Researcher: A histidine on a loop is the only aromatic residue at this site, on a muconolactone isomerase domain-containing protein from Chryseobacterium.

The target sequence is: MIKMKTVIANVINDLAKIPNLDELMPKEMARATELVEQGTLKHLFIKDDHMGAVLVLANVNAEEAKKVMESFPMFPHFQEIIYTETEQSF

The starting minibinder, 92 residues long, is: SESFAERMPRRFREPYNEVKDHEELVPALPSFLEIQFKKEGGDVEKLKRFINSFLEEKGVENFGELSEEAFEEFLERLKEFVEREEEKRRKQ

Computed backbone of the complex, before any changes:
């Protein structure tokens, strides 16, 4: 059985420099909740230095992962996204 | 207009209510507060200690385990914490 693809999205984003962060963050979390409910977002890790997050995206290929990330309200502020295509082994 | 000490607790309600039942996202809730506090010039390590101390006092591991009453208490104490931290900075 071929395992479903998982994409790790490592977001570089200086959250402290976003001018309307207090308005955007609730919208960002609402989008994250939608993706959790869809089974697409499996894990969200906020970096300890507040320079972004790491997302584990299940059941997507690289192109689908890019569209998922582009759907976040904060996407225009993302400085860089590093995508790593994986297969979950366990 | 609304002070930061009033806004920060009020703005926390929506993300809390949105994610409190989603174990995948509950652990991110402290970061929402920490980022806002850092942006306003606050000492994030003091905020982390405040949050952790509150959760320990209530005997829970995360915000999702708080009763509605305990969450309201958290918001009141958060406002007081922020007010005290802002007062200290003005006196320096």
């Amino acid at each position: 059985m071929i395992k479903m693809k998982t994409v790790i999205a490592n977001v570089i984003n200086d959250l402290a420099k976003i001018p309307n962060l207090d308005e955007l963050m609730p919208k960002e979390m609402a989008r994250a909740t939608e993706l959790v409910e869809q089974g697409t977002l499996k894990h969200l890790f906020i970096k300890d230095d507040h320079m972004g997050a790491v997302l584990v995206l299940a059941n997507v290929n690289a192109e689908e992962a890019k569209k998922v990330m582009e759907s976040f309200p904060m996407f225009p502020h993302f400085q860089e996204i590093i995508y790593t295509e994986t297969e979950q082994s366990f | 207009s609304e002070s930061f000490a009033e806004r920060m607790p009020r703005r926390f309600r929506e993300p809390y209510n949105e994610v409190k039942d989603h174990e995948e996202l509950v652990p991110a809730l402290p970061s929402f507060l920490e980022i806002q506090f850092k942006k306003e010039g606050g000492d994030v390590e003091k905020l982390k200690r405040f949050i952790n101390s509150f959760l320990e006092e209530k005997g829970v591991e995360n915000f999702g385990e708080l009763s509605e009453e305990a969450f309201e208490e958290f918001l009141e104490r958060l406002k007081e914490f922020v007010e005290r931290e802002e007062e200290k900075r003005r006196k320096q």

How do they meet?

Modeller: The complexes are computed models, so every structure and outcome here is a prediction rather than a measurement. The binder's first helix and the following loop run along the target from Asp22 to Glu37, while its second helix reaches target Leu15, Met25, Ile46 and His50.

Researcher: Each round mutates the current lead, the best binder so far. What does Val19Tyr do in the first helix?

Modeller: Predicted affinity stays about the same, so the starting design remains the current lead. Both side chains rest against target Met29, and the larger ring finds no additional partner.

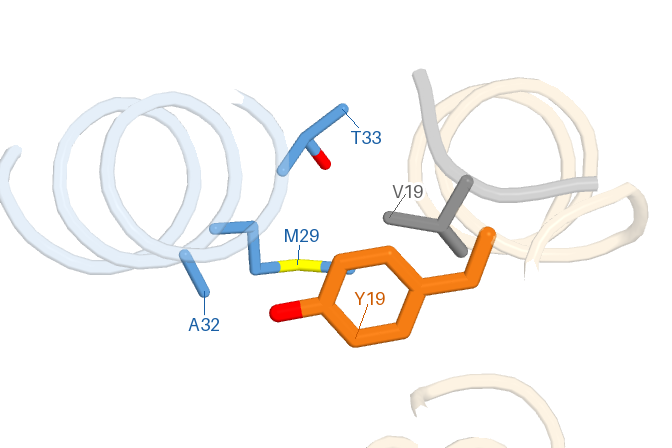
Binder Val19Tyr, with the old side chain in gray, the new one in orange, and target Met29, Ala32 and Thr33 in blue. Only one of the repeated predictions is pictured each time, with dashes for its possible hydrogen bonds; the text follows the consensus of the predictions, so the two can differ.

Researcher: What about Gln36Leu, in the second helix?

Modeller: Predicted affinity rises, and the mutation is kept. Glutamine lies against target Leu21 and Asp22, whereas leucine only grazes them, so closer packing is not the explanation. Binder Arg11 gains a salt bridge to target Asp22, and leucine may favor the helix, but the cause is uncertain.

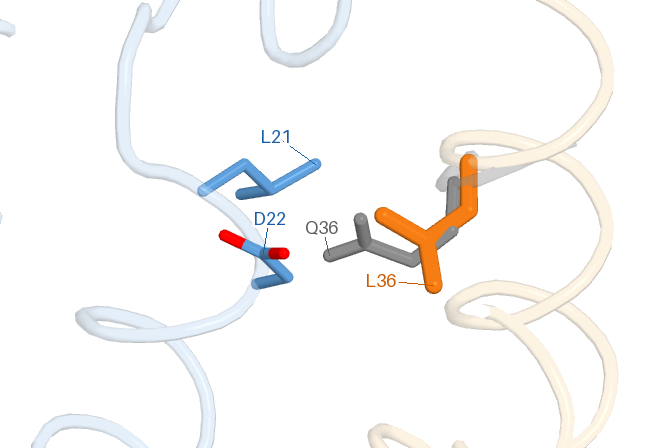
Binder Gln36Leu beside target Leu21 and Asp22.

Researcher: And Glu34Leu, on the same helix?

Modeller: Predicted affinity falls, so glutamate stays. It forms a hydrogen bond with target His50, which leucine cannot make and hardly replaces with its faint contact. Binder Glu18 also loses a hydrogen bond to target Thr33, so either loss could contribute.

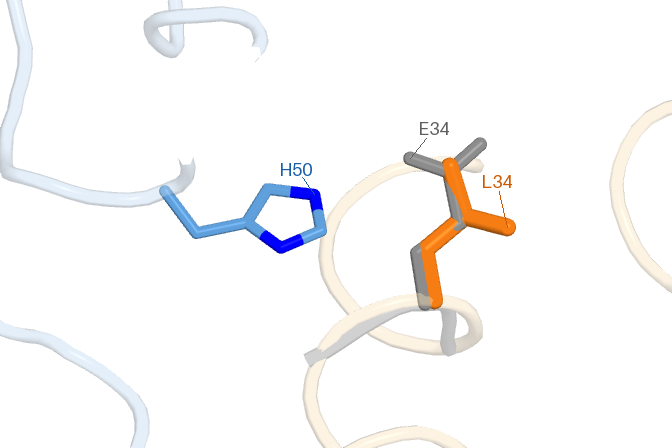
Binder Glu34Leu beside target His50.

Researcher: The next round pairs Pro15Ile in the first helix with His22Lys in the loop. How does it go?

Modeller: The pair increases predicted affinity, and both enter the current lead. Ile15 keeps proline's contact with target Pro26 and adds Met25, while restoring a backbone amide hydrogen that may steady the helix. Lys22 stays against target Thr33 and Glu37 and forms a salt bridge with the latter. This round alone cannot divide the credit.

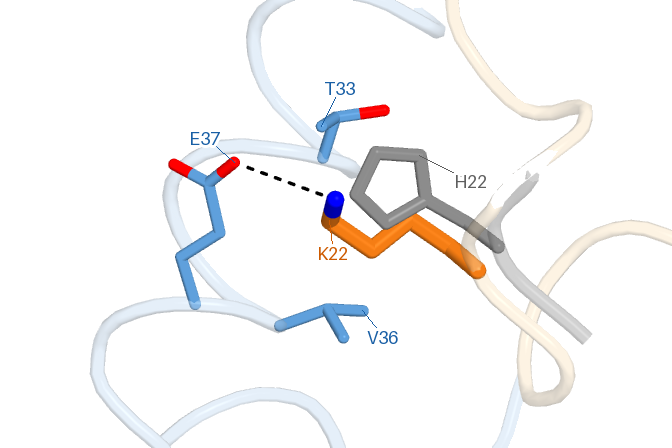
Binder His22Lys with target Thr33, Val36 and Glu37.

Researcher: What comes of Pro9Ala with Arg11Phe, both in the first helix?

Modeller: Predicted affinity rises, and both are carried forward. Arg11 gives up its salt bridge and hydrogen bond to target Asp22 and its contact with Glu23. Phenylalanine instead lies across target Asp22, Met25 and Pro26, where the methionine and proline plausibly suit a nonpolar ring. Position 9 has no lasting target contact either way, but removing proline could help the helix, so either mutation may be responsible.

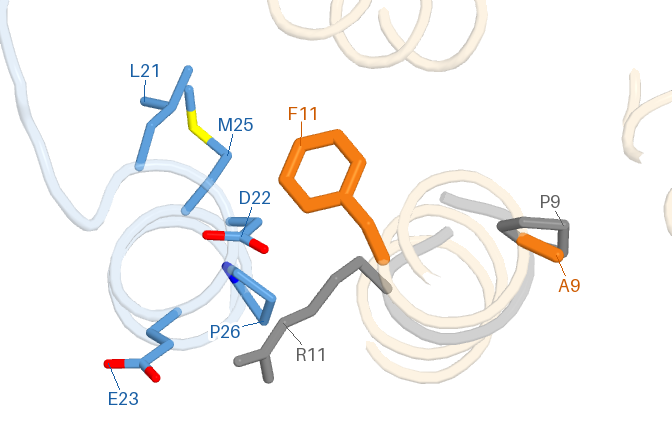
Binder Arg11Phe and Pro9Ala, with target Leu21, Asp22, Glu23, Met25 and Pro26.

Researcher: How does Leu47Met fare in the third helix?

Modeller: It leaves predicted affinity essentially unchanged and is not adopted. Neither side chain holds a contact with the target, and one hydrophobic residue probably serves about as well as the other here.

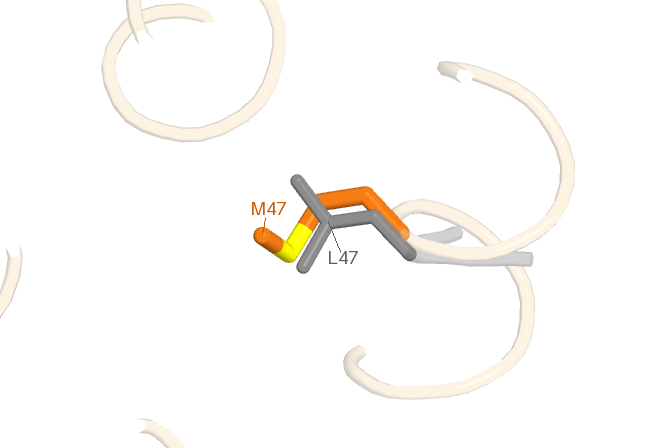
Binder Leu47Met, with no target residue near enough to be drawn.

Researcher: What happens with Leu25Phe, in the loop?

Modeller: Predicted affinity decreases, and the current lead keeps leucine. It nestles into a largely nonpolar patch formed by target Met29, Ala32, Thr33, Val36 and Leu44. Phenylalanine reaches the same residues, but binder Ile15 loses touch with Met29, and binder Glu18 loses a backbone hydrogen bond with Thr33. The bulkier ring may disturb the fit of its neighbors.

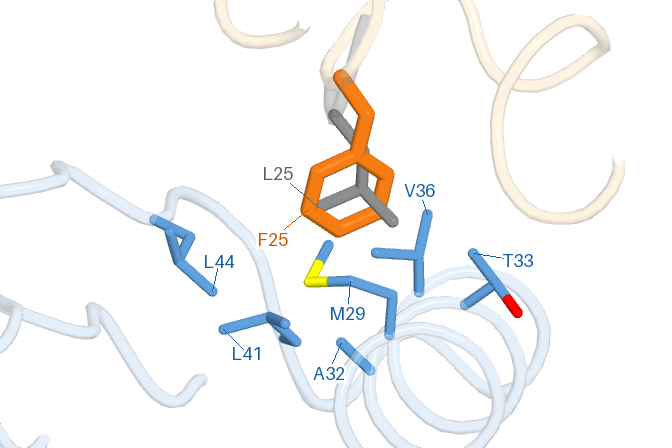
Binder Leu25Phe among target Met29, Ala32, Thr33, Val36, Leu41 and Leu44.

Researcher: And Ser31Tyr, in the second helix?

Modeller: Here predicted affinity falls, so serine is retained. Both residues touch Ile46 on a target strand, and the contacts do not explain the difference. There may be too little room for a large ring.

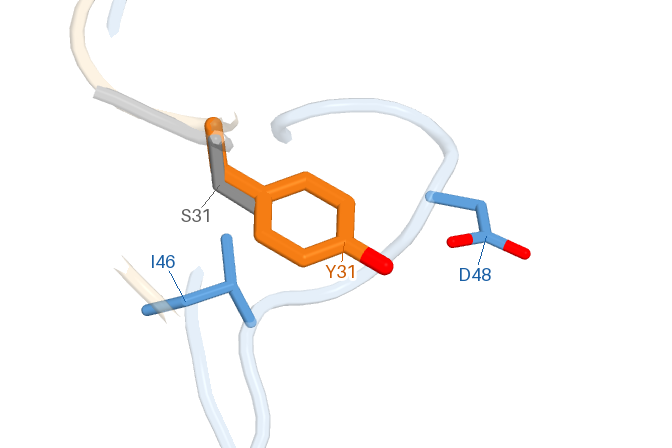
Binder Ser31Tyr near target Ile46 and Asp48.

Researcher: What about Glu14Asn in the first helix together with Glu34Asp in the second?

Modeller: Predicted affinity falls sharply, and both are dropped. In the current lead, Glu14 leans on target Pro26 and Glu34 just brushes target His50. Each replacement is shorter, but the mutant cannot be placed reliably on the target, so there are no new contacts to interpret and neither mutation can be singled out.

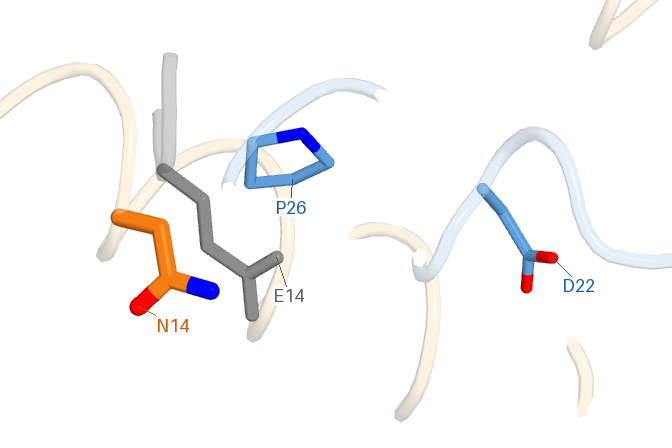
Binder Glu14Asn with target Asp22 and Pro26.

Researcher: What does Phe32Leu do in the second helix?

Modeller: Predicted affinity increases, making this the current lead. Leucine keeps the contacts with target Met25 and Met29 and lets go of Ile46. Nearby, binder Glu18 gains contact with Met29 as binder Ile15 loses it. A smaller aliphatic side chain may settle more comfortably against the methionines, even though it reaches less of the target.

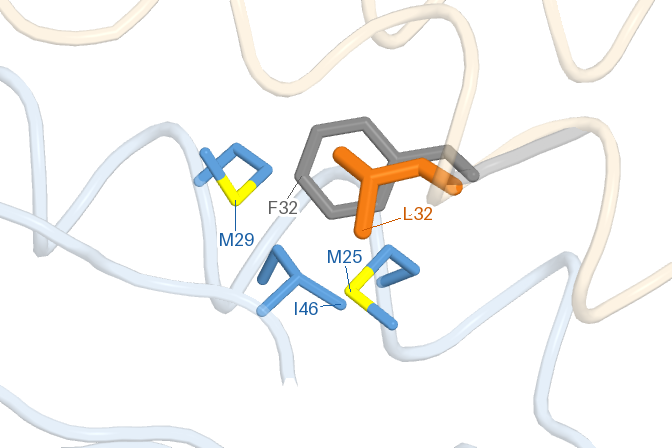
Binder Phe32Leu with target Met25, Met29 and Ile46.

Researcher: How about Leu25Val in the loop with Ile35Ser in the second helix?

Modeller: There is a large decrease in predicted affinity, so neither is kept. Of leucine's patch on the target, valine reaches only Val36. Serine trades isoleucine's packing against target Leu15 and His50 for a hydrogen bond to His50, and binder Lys38 gains one to the backbone of target Asp49. These bonds apparently cannot repay the lost nonpolar contact, though each mutation's share is unknown.

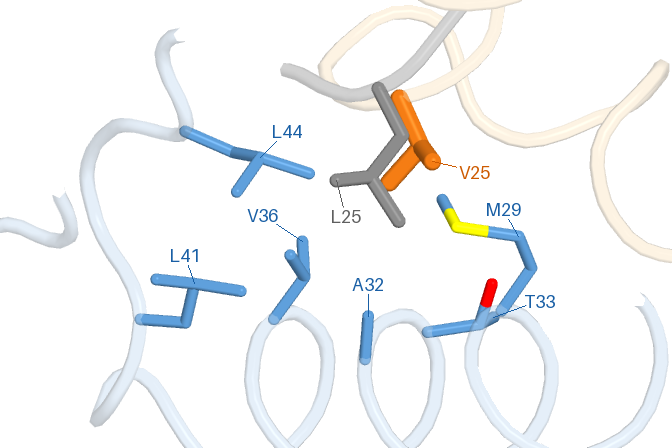
Binder Leu25Val among target Met29, Ala32, Thr33, Val36, Leu41 and Leu44.

Researcher: What follows from Glu18Tyr, in the first helix?

Modeller: Predicted affinity holds about level, and glutamate stays. Tyrosine preserves the contact with target Ala30 and the backbone hydrogen bond with Thr33, while exchanging Met29 for Pro26. Neighboring binder residues gain some packing, but binder Arg10 loses its salt bridge to target Asp22, so the changes may cancel.

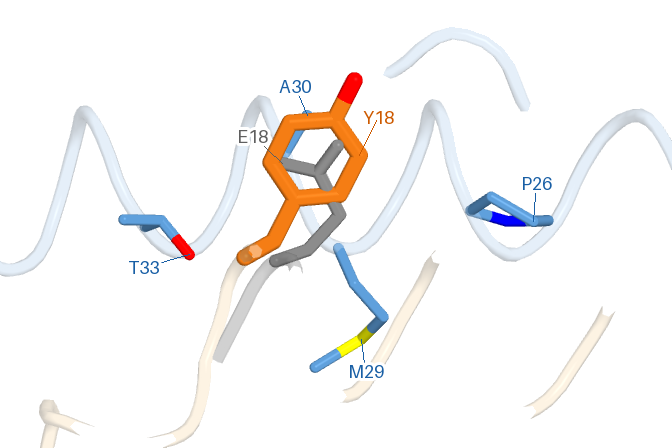
Binder Glu18Tyr with target Pro26, Met29, Ala30 and Thr33.

Researcher: And Glu14Met, a turn earlier?

Modeller: Predicted affinity hardly moves, and the current lead stands. Methionine sits against target Pro26 as glutamate does, suggesting that this contact needs no charge. Binder Phe11 also picks up Pro26, while binder Arg10 loses its salt bridge to target Asp22.

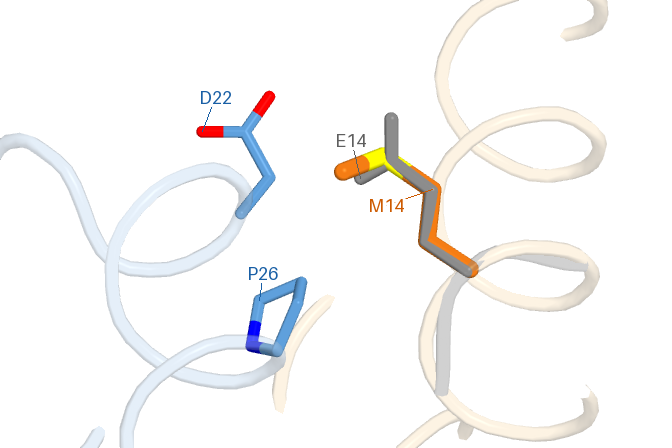
Binder Glu14Met near target Asp22 and Pro26.

Researcher: Lys22His restores the original loop residue. What is the result?

Modeller: There is no real change in predicted affinity, so lysine remains. Histidine still touches target Thr33 and Glu37, loses Val36, and replaces the salt bridge to Glu37 with a hydrogen bond. This suggests that Pro15Ile supplies most of the earlier pair's gain, although the binder now differs elsewhere too.

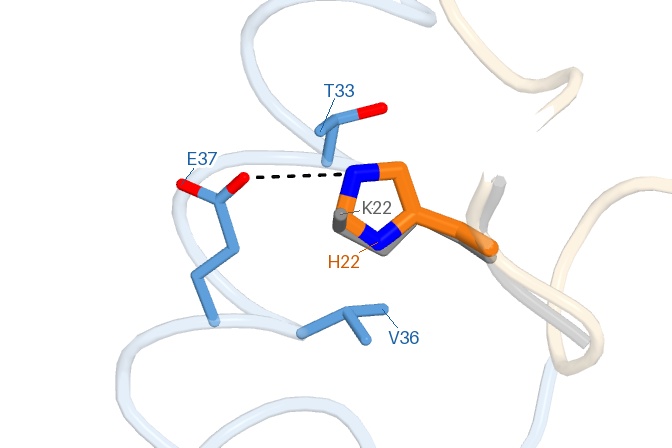
Binder Lys22His with target Thr33, Val36 and Glu37.

Researcher: What do Glu24Leu and Leu25Lys do together in the loop?

Modeller: Predicted affinity decreases steeply, and the pair is discarded. Leu24 adds target Thr33 to the existing contact with Val36, but Lys25 has no stable hold on the target, and binder Glu18 and Val19 both come away from target Met29. A charge facing the nonpolar patch is the likelier cause, though it is not tested alone.

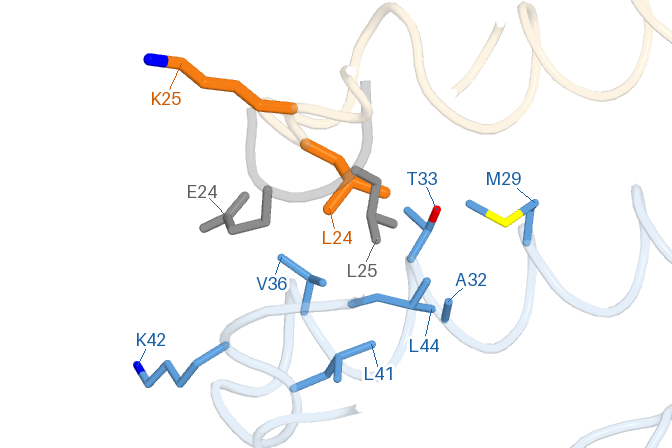
Binder Leu25Lys and Glu24Leu, with target residues including Met29, Thr33, Val36 and Leu44.

Researcher: And Arg7Ala in the first helix with Glu34Lys in the second?

Modeller: Predicted affinity falls, and neither is taken up. Alanine removes arginine's salt bridge to target Asp22, while position 34 only skims target His50 with either charge. The missing bridge is a plausible cause, but the charge reversal may matter too.

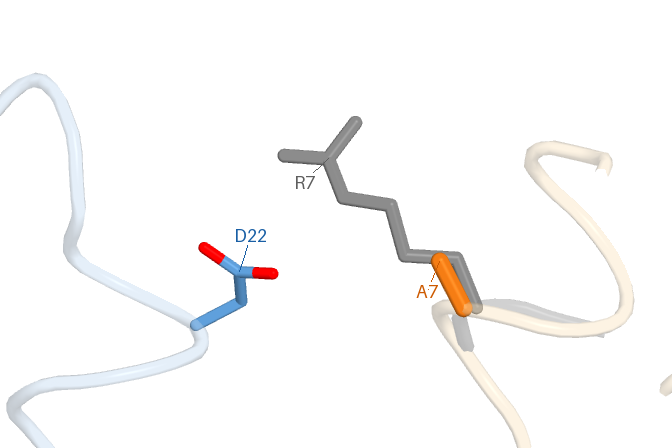
Binder Arg7Ala beside target Asp22.

Researcher: Which design comes out best overall?

Modeller: It is the one carrying Pro9Ala, Arg11Phe, Pro15Ile, His22Lys, Phe32Leu and Gln36Leu. Its predicted affinity is far above that of the start, and its interface is modelled with confidence.

Its sequence is: SESFAERMARFFREIYNEVKDKEELVPALPSLLEILFKKEGGDVEKLKRFINSFLEEKGVENFGELSEEAFEEFLERLKEFVEREEEKRRKQ

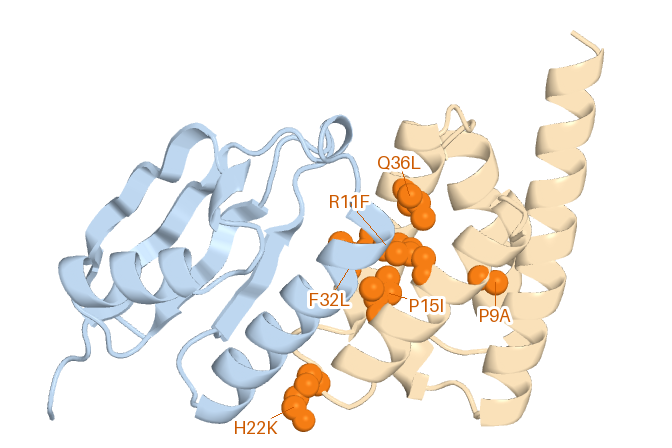
The whole final complex, with the target in pale blue, the binder in pale orange and the side chains that differ from the start as orange spheres.

Researcher: What does this target want from a binder?

Modeller: The predictions favor a nonpolar center with carefully sized side chains. Binder Leu25 fills the patch between target Met29, Val36 and Leu44, and leucine is preferred to phenylalanine at binder position 32, against the methionines. Binder Phe11 and Ile15 cover the surface around target Met25, and binder Ile35 meets target Leu15 and His50, though the evidence for these comes from paired mutations.

Around that center, the predictions favor a first helix without prolines at 9 and 15, leucine at 36 and a small residue at 31. They also support keeping binder Arg7 opposite target Asp22 and binder Glu34 near target His50, while either lysine or histidine at 22 can partner target Glu37.

They argue against enlarging binder Leu25, and probably against shortening it, charging it or making position 35 small and polar. Extra bulk alone offers little: tyrosine brings no predicted gain at 18 or 19, and a loss at 31.